# Improving an Antibody Fv Against a Viral Helix-Turn-Helix Domain, One Candidate at a Time

## The target and the starting design

The target is an HTH cro/C1-type domain-containing protein from Takahashivirus; domains of this family typically bind DNA. The binder is an antibody Fv, with a heavy chain variable domain (HC) and a light chain variable domain (LC). Residues are numbered sequentially along each chain as shown, not by an antibody scheme.

Target sequence: MEHSFCPECYEMRDFNEVFKSDTFNFYGQEIEITSRFLECTICGEEITDPKRIDENFIKAYTKYRNENNLLHSEEIKNIREKKNLSQEEFAEILGCSKRTIQRIETGALQTKEQDKKIRELV

Starting design, HC then LC: VH: QVQLVQSGAEVKKPGSSVKVSCKASGGTFSYYEISWVRQAPGQGLEWMGGIILIYDSTNYAQKFQGRVTITADESTSTAYMELSSLRSEDTAVYYCARVILFFELIPAADVWGQGTMVTVSS VL: QSVLTQPPSVSGAPGQRVTISCTGGNSNIGDGNYVHWYQQLPGAAPKLLIYGGDNRASGVPDRFSGSQSGTSASLAITGLQADDEADYYCQSGDDSTDTHFFGGGTQLTVL

Predicted starting complex, target first:
Amino acid sequence: MEHSFCPECYEMRDFNEVFKSDTFNFYGQEIEITSRFLECTICGEEITDPKRIDENFIKAYTKYRNENNLLHSEEIKNIREKKNLSQEEFAEILGCSKRTIQRIETGALQTKEQDKKIRELV
Amino acid sequence: QVQLVQSGAEVKKPGSSVKVSCKASGGTFSYYEISWVRQAPGQGLEWMGGIILIYDSTNYAQKFQGRVTITADESTSTAYMELSSLRSEDTAVYYCARVILFFELIPAADVWGQGTMVTVSS
Amino acid sequence: QSVLTQPPSVSGAPGQRVTISCTGGNSNIGDGNYVHWYQQLPGAAPKLLIYGGDNRASGVPDRFSGSQSGTSASLAITGLQADDEADYYCQSGDDSTDTHFFGGGTQLTVL
């Protein structure tokens, strides 16, 4: 049971953990996962857990990667490091910013076109 | 909920500098990306720059290049924005915002600080 | 000058539908560049409504929706309520430089 601010009650309340089917749309593909939420014990208002704010996103990204046979973030980082490329050099090869590479290496979802370019380096 | 609490309002003279703090609670601070956005009275939102904390990676809008410095202190979960050579046109509310770990090329900001009013006058 | 263009104001009556447009260039909207939308109530910080073109942020009611096509994006608000009276901003950027842009903002009035 979590104690958090309820936006519907406009007060601090206790919340229960709930699990629901949730659907995301990544690049036109629907991804269905079991998402975790917190539900206010007084009014039933549903929030994301403030201590795990990205958890449902990360779960959905993992499923999208698996369904499309995409590289996971740690694999992408390993490929870059094995090629002895800086993040900046890698970004030039992929045609994006260094900071986009940094986001991808920490979990952000790469495009299918970016994934293909990365695999071609191996 | 992730919360961002900013330092209090400041009154500054032209030519001086201001350093605004942004303290985060909730989540794991080192995985954050923090953006700084300002809003002059009666005007729209203007992105100033940001930092990807795990890489200590900063980027600044061209307009502010050379005058803005964005830093972070992981031990206190606090990000900072320092703007130097202040002018009357720099009078604005300055916001920090947490950027979503995201699949897009340009990510969104899902959590915003309350804002810090900086007034530049003689 | 904003790279992303929004109408300066829109209005609607309670219960009606309004849309707010956001237009940019190919390097800002389209071809993998998605638009985000923010609501700013008077005296408040911005609040994320829509991200990635059409995904609602947590706690945002279904009557808010986003779409994009070509170099334009749109925020739609149905069942308009007095509490929707606010400024609305679109956001995108240029990935090659990791430069972020907000539109000029749209003031929504509920009549």
């Amino acid at each position: 049971m979590e104690h958090s601010f309820c936006p519907e009650c406009y007060e601090m309340r206790d919340f229960n953990e709930v699990f629901k089917s949730d659907t995301f749309n990544f690049y036109g593909q629907e991804i269905e996962i079991t998402s975790r939420f917190l539900e206010c014990t007084i009014c039933g208002e549903e929030i994301t857990d403030p201590k795990r704010i990205d958890e449902n996103f990360i779960k959905a990204y993992t499923k999208y990667r698996n369904e499309n046979n995409l590289l996971h973030s740690e694999e992408i980082k390993n490929i870059r490091e094995k090629k002895n490329l800086s993040q900046e050099e890698f970004a030039e090869i992929l045609g994006c910013s260094k900071r986009t590479i940094q986001r991808i290496e920490t979990g952000a979802l790469q495009t299918k076109e970016q994934d293909k370019k990365i695999r071609e380096l191996v | 909920q992730v919360q961002l609490v900013q330092s209090g309002a400041e009154v500054k003279k032209p030519g001086s500098s201001v350093k605004v703090s942004c303290k985060a609670s909730g989540g794991t601070f080192s995985y954050y990306e923090i953006s700084w956005v300002r809003q002059a009275p009666g005007q729209g939102l203007e992105w100033m720059g940001g930092i990807i904390l795990i890489y200590d990676s900063t980027n600044y809008a061209q307009k502010f290049q050379g005058r803005v410095t964005i830093t972070a202190d992981e031990s206190t979960s606090t990000a900072y924005m320092e703007l130097s050579s202040l002018r009357s046109e720099d009078t604005a509310v300055y916001y920090c915002a947490r950027v979503i770990l995201f699949f897009e090329l340009i990510p969104a900001a899902d959590v915003w600080g309350q804002g810090t009013m900086v007034t530049v006058s003689s | 000058q904003s790279v992303l263009t929004q109408p300066p104001s829109v209005s609607g009556a309670p219960g009606q539908r309004v849309t707010i447009s956001c237009t940019g260039g190919n390097s800002n909207i389209g071809d993998g560049n998605y638009v985000h939308w923010y609501q700013q109530l008077p005296g408040a910080a911005p609040k994320l409504l829509i991200y990635g073109g059409d995904n609602r942020a947590s706690g945002v009611p279904d009557r808010f929706s986003g779409s994009q096509s070509g170099t334009s994006a749109s925020l739609a608000i149905t069942g308009l309520q007095a509490d929707d009276e606010a400024d609305y901003y679109c956001q995108s950027g240029d990935d090659s430089t990791d430069t972020h842009f907000f539109g000029g903002g749209t003031q929504l009035t509920v009549l």

All structures here are computed models, and changes in binding were judged by a structure prediction model's confidence in the interface, not by experiment.

In the model, the starting design sat over a strongly basic patch. HC E33 and LC D98 formed salt bridges with the target's R99 and R103, while HC I52 and P107 lay against the same arginines. HC Y55 rested on Q87, Q102 and T106, and HC S57 bonded to R99 through its backbone and to Q102 through its side chain. On another side, HC R98 paired with the target's D54, and HC F103 filled a space beside F26 and Y61. LC Y34, Y51 and D95 reached Y27, F57 and the loop around S97.

Each candidate below changed one or two residues of the best design so far.

## HC G50S

G50, in CDR-H2, had no side chain to offer and only grazed the target's R99. The mutation added a small hydroxyl group.

Predicted affinity was essentially unchanged, so the starting design remained the best so far. S50 did form a hydrogen bond to R99, but that arginine was already well engaged, which may be why one more polar contact added little.

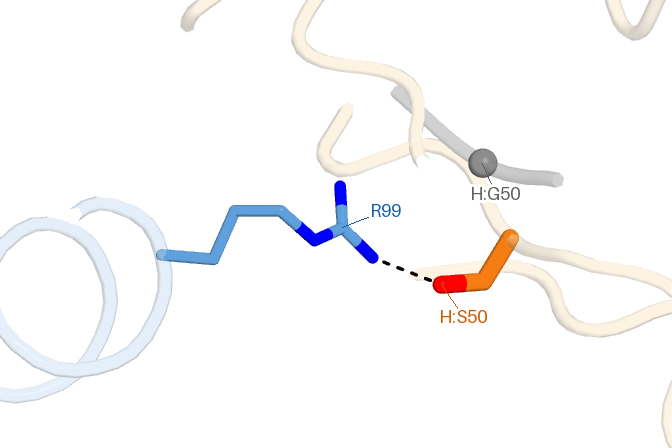
Close-up of HC G50S with the target's R99; the old side chain is gray, the new one orange and the target blue. These views use one predicted model apiece and draw its polar contacts as dashes; the text counts only contacts that most of the models share.

## HC L101P

L101, in CDR-H3, lightly touched the target's R103, T106, G107 and A108. Proline is smaller and makes the backbone more rigid.

This candidate scored level with the best design so far, which was kept. P101 only grazed D54. Nearby, the backbone of HC L105 gained a hydrogen bond to R103 while HC F103 lost its contact with F26, a mixed exchange that fits a flat result.

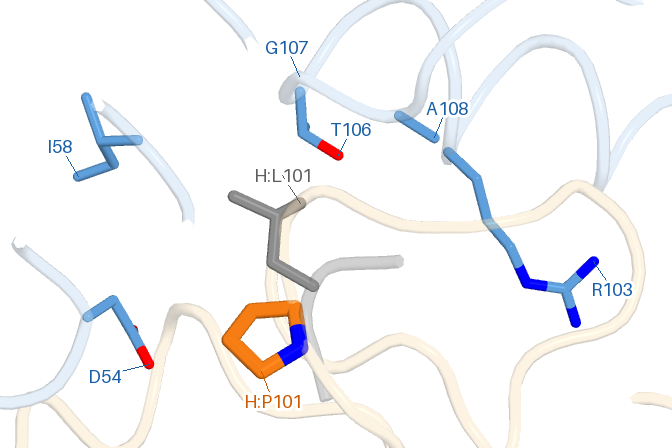
Close-up of HC L101P with the target's D54, I58, R103, T106, G107 and A108.

## HC N59L and LC D54K

N59, in CDR-H2, lay against the target's R99. LC D54, in CDR-L2, made slight contact with N25. The pair put a greasy side chain at the first position and reversed the charge at the second.

No clear change in binding was predicted, and neither mutation was kept. L59 still covered R99, and K54 still only brushed N25. Because the two were tested together, small opposing effects could be hidden.

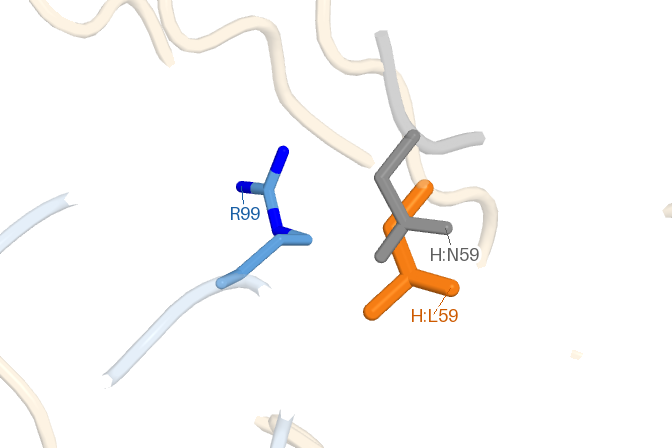
Close-up of HC N59L with the target's R99.

## HC I52R and HC Y55W

Both residues sit in CDR-H2. I52 packed against the target's R99 and R103; Y55 covered Q87, Q102 and T106 and hydrogen-bonded to E105. The candidate placed a positive charge at 52 and a larger ring at 55.

It is expected to be a much weaker binder, and the best design so far stood. The model did not place this variant reliably, so its new contacts cannot be read. A likely contributor is repulsion between R52 and the target's two arginines, though the share owed to Y55W is unknown.

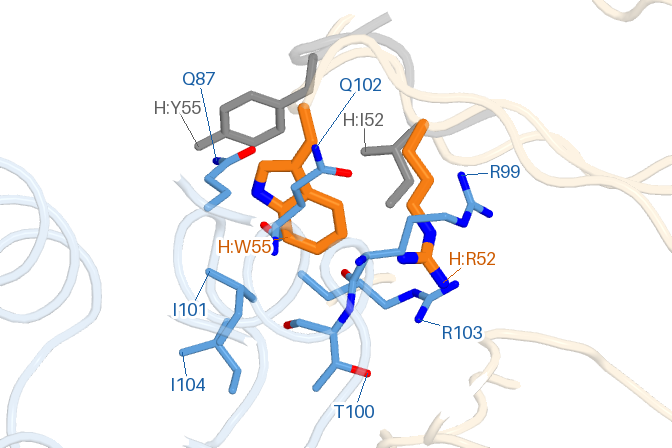
Close-up of HC I52R and Y55W, laid onto the earlier design's pose, with the target's Q87, R99, T100, I101, Q102, R103 and I104.

## HC S57H and LC D98E

S57 held R99 with its backbone and Q102 with its side chain. LC D98, in CDR-L3, formed salt bridges with R99 and R103. Histidine is far bulkier than serine, while glutamate keeps aspartate's charge on a longer side chain.

Predicted binding was weaker, and neither mutation was adopted. Again the pose was too uncertain to show new contacts. Since E98 kept the negative charge, size at one or both positions may be the problem, but the pair cannot be separated.

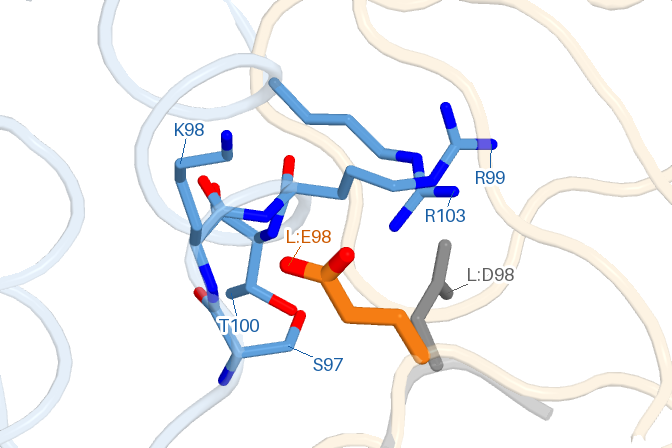
Close-up of LC D98E, laid onto the earlier design's pose, with the target's S97, K98, R99, T100 and R103.

## HC G26I and LC D54S

G26, in CDR-H1, just reached the target's P50. LC D54 was still in light contact with N25. The candidate introduced a branched hydrophobic side chain and a small, uncharged one.

This one scored above the best design so far and replaced it, with both mutations carried forward. I26 now packed against P50, whereas S54 touched N25 as lightly as before. Added hydrophobic contact at 26 is the more visible explanation, but neither mutation was tested alone.

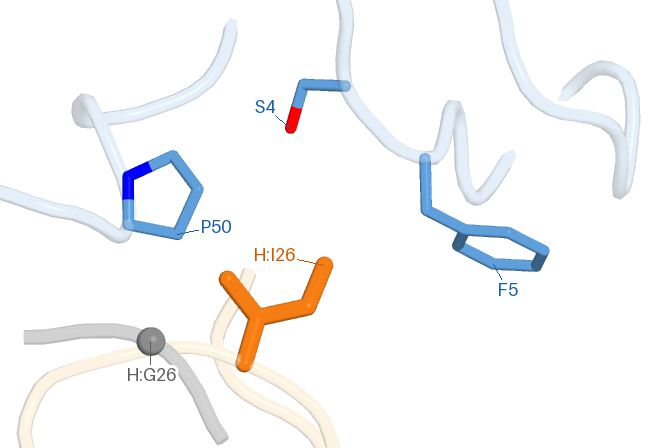
Close-up of HC G26I with the target's S4, F5 and P50.

## HC Y32R and HC E104Q

Y32, in CDR-H1, had no steady contact with the target. E104, in CDR-H3, skimmed Y27. One mutation added a positive charge; the other removed a negative one.

A further predicted gain followed, and both mutations entered the new best design. R32 formed a salt bridge with the target's D54. Q104 hydrogen-bonded to Y27 and Q114 through its side chain and to T100 and R103 through its backbone, and it packed on T100 and I104. HC F103 gave up contacts with F26 and L109. The new charge pair and polar contacts may both have helped; this pair alone cannot say which mattered.

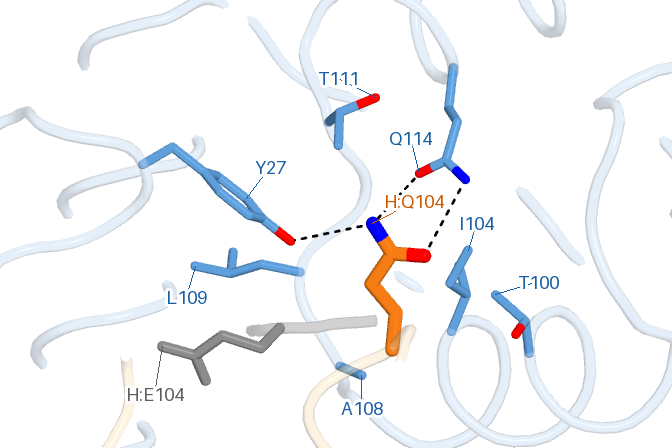
Close-up of HC E104Q, with the old binder laid onto the new pose, and the target's Y27, T100, I104, A108, L109, T111 and Q114.

## HC Q104E

This candidate restored the original glutamate while keeping R32. At stake were all the contacts of Q104 just described.

Predicted affinity held steady, and the best design so far kept its glutamine. E104 fell back to grazing Y27, yet HC F103 regained F26 and bonded to Y27 through its backbone, while HC I52 again covered R103. Those replacements may have offset the loss, so the many contacts of Q104 do not by themselves account for the earlier gain.

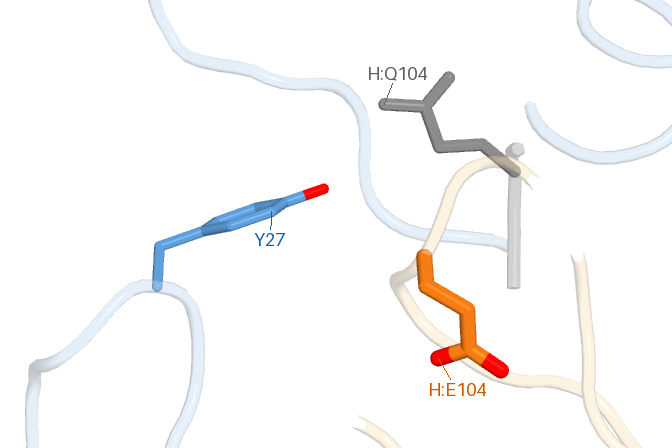
Close-up of HC Q104E, with the old binder laid onto the new pose, and the target's Y27.

## HC I54V

I54, in CDR-H2, made marginal contact with the target's T106. Valine is the same kind of side chain, slightly shorter.

The two designs were predicted to bind about equally well, and I54 stayed. V54 touched T106 just as lightly. With similar size and the same greasy character, little difference would be expected.

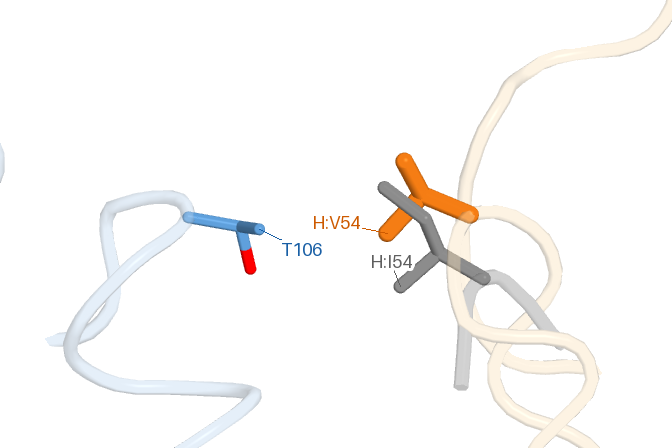
Close-up of HC I54V with the target's T106.

## HC R32M

R32 held the target's D54 in a salt bridge. Methionine is also long and flexible but carries no charge.

There was no meaningful predicted gain or loss, so R32 remained. M32 had no steady contact, but HC R98 now paired with D54 instead. That substitute may explain why the charge at 32 could be spared.

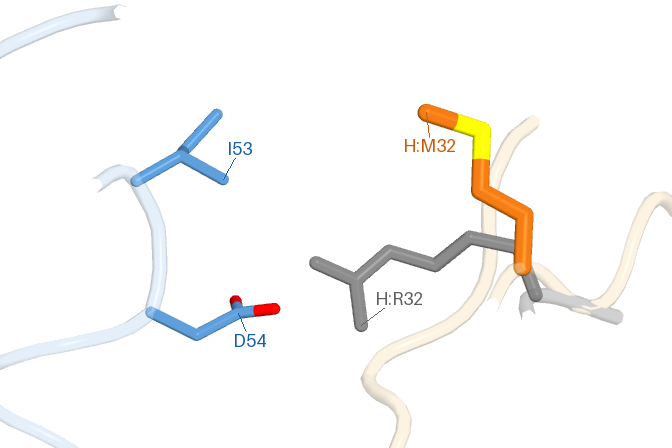
Close-up of HC R32M with the target's I53 and D54.

## HC T58Q and LC D98Y

T58, in CDR-H2, brushed the target's R99. LC D98 still bridged R99 and R103. The candidate lengthened the first side chain and exchanged the second's charge for an aromatic ring.

It is expected to be a weaker binder, and the best design so far was unchanged. Q58 added no firm contact of its own. Y98 packed on both arginines but could not form salt bridges, and that lost charge pairing is a plausible cause, though T58Q may have contributed.

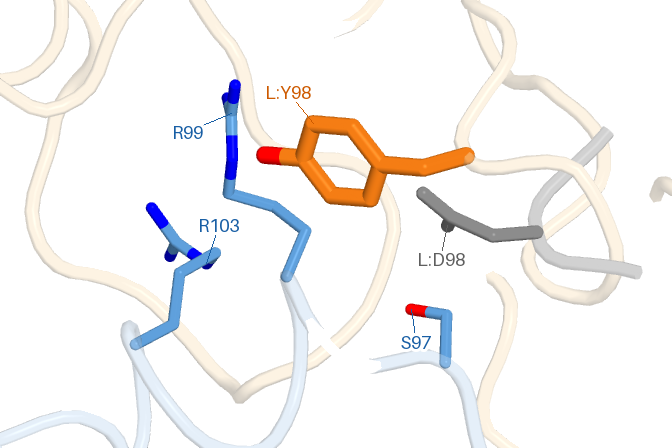
Close-up of LC D98Y with the target's S97, R99 and R103.

## HC G50Y

Position 50 was tested again, this time with a large aromatic side chain in place of the glycine near R99.

Predicted binding was weaker, and G50 was retained. Y50 both packed on and hydrogen-bonded to R99, but HC E33 lost its salt bridge with that arginine, and the backbone bond from HC S57 went too. The bulky ring probably displaced better contacts than it made.

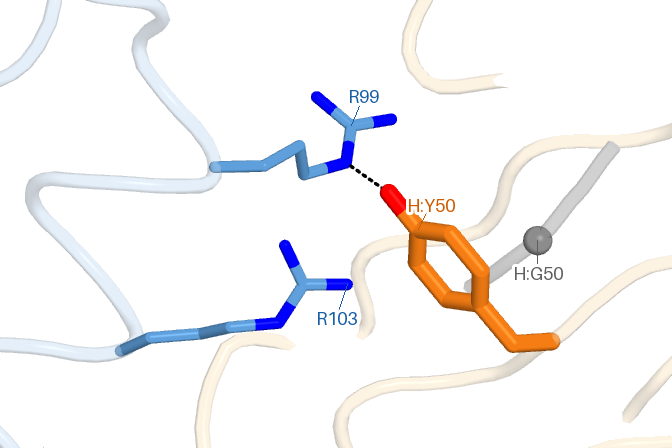
Close-up of HC G50Y with the target's R99 and R103.

## HC S57G and LC Y51L

S57 still held R99 by its backbone and Q102 by its side chain. LC Y51, a framework residue, packed on the target's F57. The mutations removed one side chain and replaced an aromatic ring with an aliphatic group.

The result was a predicted loss, and neither mutation was kept. G57 preserved the backbone bond but had no side chain to reach Q102; L51 still covered F57. The missing polar contact may matter, but the aromatic ring lost at LC 51 could matter as well.

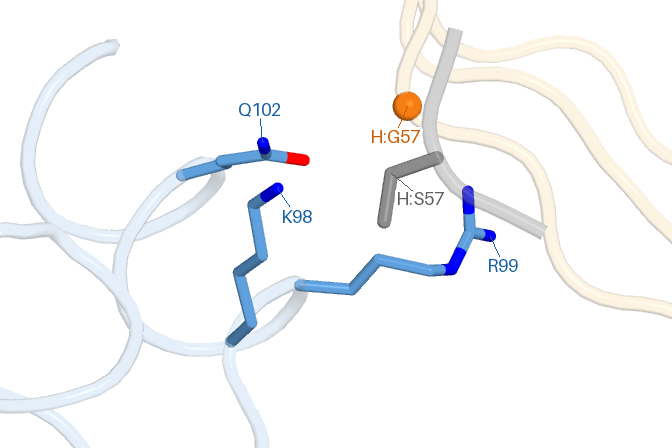
Close-up of HC S57G with the target's K98, R99 and Q102.

## HC Y55F and HC S57L

Y55 was packed on the target's Q102 and T106, beside S57 and its two hydrogen bonds. Phenylalanine removes only tyrosine's hydroxyl; leucine swaps a small polar group for a greasy one.

This candidate scored far below the best design so far, which stood. F55 kept the same packing, and L57 kept the backbone bond to R99 but lost the bond to Q102. Reduced polarity in this polar region is a reasonable suspect, with the two mutations inseparable.

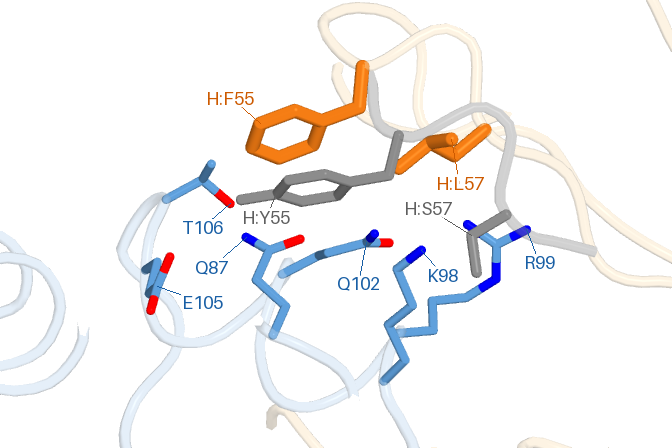
Close-up of HC Y55F and S57L with the target's Q87, K98, R99, Q102, E105 and T106.

## HC P107D and LC N55L

P107, near the end of CDR-H3, packed on the target's R103. LC N55, in CDR-L2, packed on N25 and hydrogen-bonded to its backbone. The candidate brought in an acid at one site and a hydrophobic side chain at the other.

Predicted affinity was much lower, and both original residues were kept. D107 made no steady contact, despite the arginine nearby, and L55 packed on N25 without the hydrogen bond. Lost contacts at both sites fit the result but do not divide the blame.

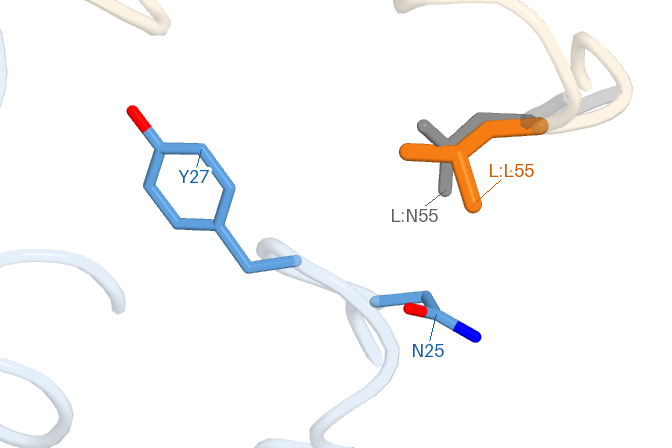
Close-up of LC N55L, with the old binder laid onto the new pose, and the target's N25 and Y27.

## HC F102P

F102, in CDR-H3, packed on the target's A108. Proline gives up the large ring for a compact, rigid one.

Predicted binding was stronger, and P102 joined the best design. It packed on R103 and A108, and its backbone bonded to Y61 and to the backbone of L109. Elsewhere, HC S30 bonded to the backbone of P50 and HC Y31 reached I53, while Q104 lost its bonds to Y27 and T100. As the only mutation, F102P can be credited with the gain; a loop shape better suited to this surface is the likely reason.

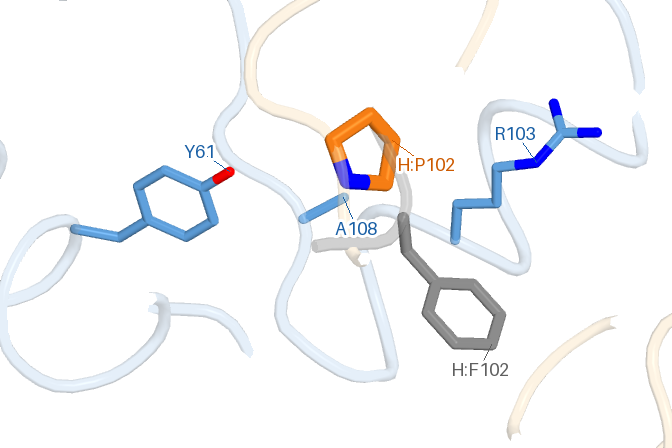
Close-up of HC F102P, with the old binder laid onto the new pose, and the target's Y61, R103 and A108.

## The overall best design

The best design carried HC G26I, Y32R, F102P and E104Q with LC D54S. It is predicted to be a far stronger binder than the starting design, and its modelled interface is confident.

Overall best design, HC then LC: VH: QVQLVQSGAEVKKPGSSVKVSCKASIGTFSYREISWVRQAPGQGLEWMGGIILIYDSTNYAQKFQGRVTITADESTSTAYMELSSLRSEDTAVYYCARVILPFQLIPAADVWGQGTMVTVSS VL: QSVLTQPPSVSGAPGQRVTISCTGGNSNIGDGNYVHWYQQLPGAAPKLLIYGGSNRASGVPDRFSGSQSGTSASLAITGLQADDEADYYCQSGDDSTDTHFFGGGTQLTVL

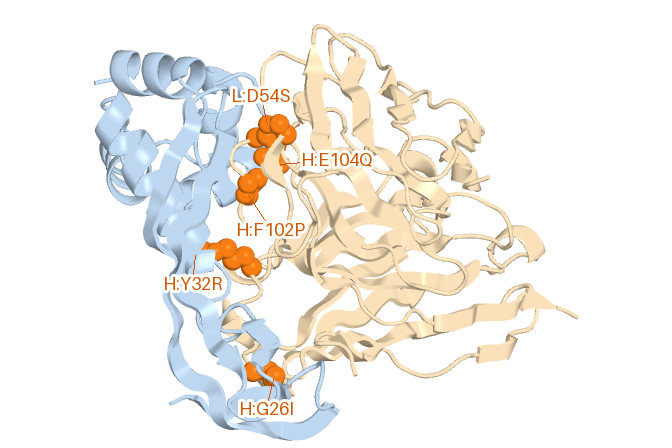
The whole final complex, with the target in pale blue, the binder in pale orange and the side chains that differ from the start as orange spheres.

## What this target wants from a binder

The predictions favor negative charge facing the target's R99 and R103. HC E33 and LC D98 supply it, and both replacements at LC 98 came with predicted losses, although each had a partner mutation. Beside them, HC I52 offers an uncharged, greasy surface; an arginine there is best avoided, with the caveat that it was tested alongside Y55W.

HC 50 should stay small: serine was tolerated, tyrosine was not. HC Y55 and S57 look worth preserving, since every candidate that altered them was predicted to be weaker, but always as part of a pair. A tyrosine at 55 and a small, polar side chain at 57 are the safest choices. The same caution covers HC P107 and LC N55, which were changed only together, and LC Y51.

Around the target's D54, positive charge is suitable, and HC R98 and R32 can both provide it; R32 itself appeared dispensable. Near P50, a hydrophobic side chain at HC 26 is favored, though its benefit was not isolated. Proline at HC 102 has the clearest support, having been tested alone.

Other positions were more forgiving. HC 54 accepted isoleucine or valine, and HC 104 accepted glutamine or glutamate. HC L101P made little difference in the starting design, so proline's benefit at 102 should not be assumed for its neighbor. The broader lesson is that a new contact helps only if it does not cost a better one.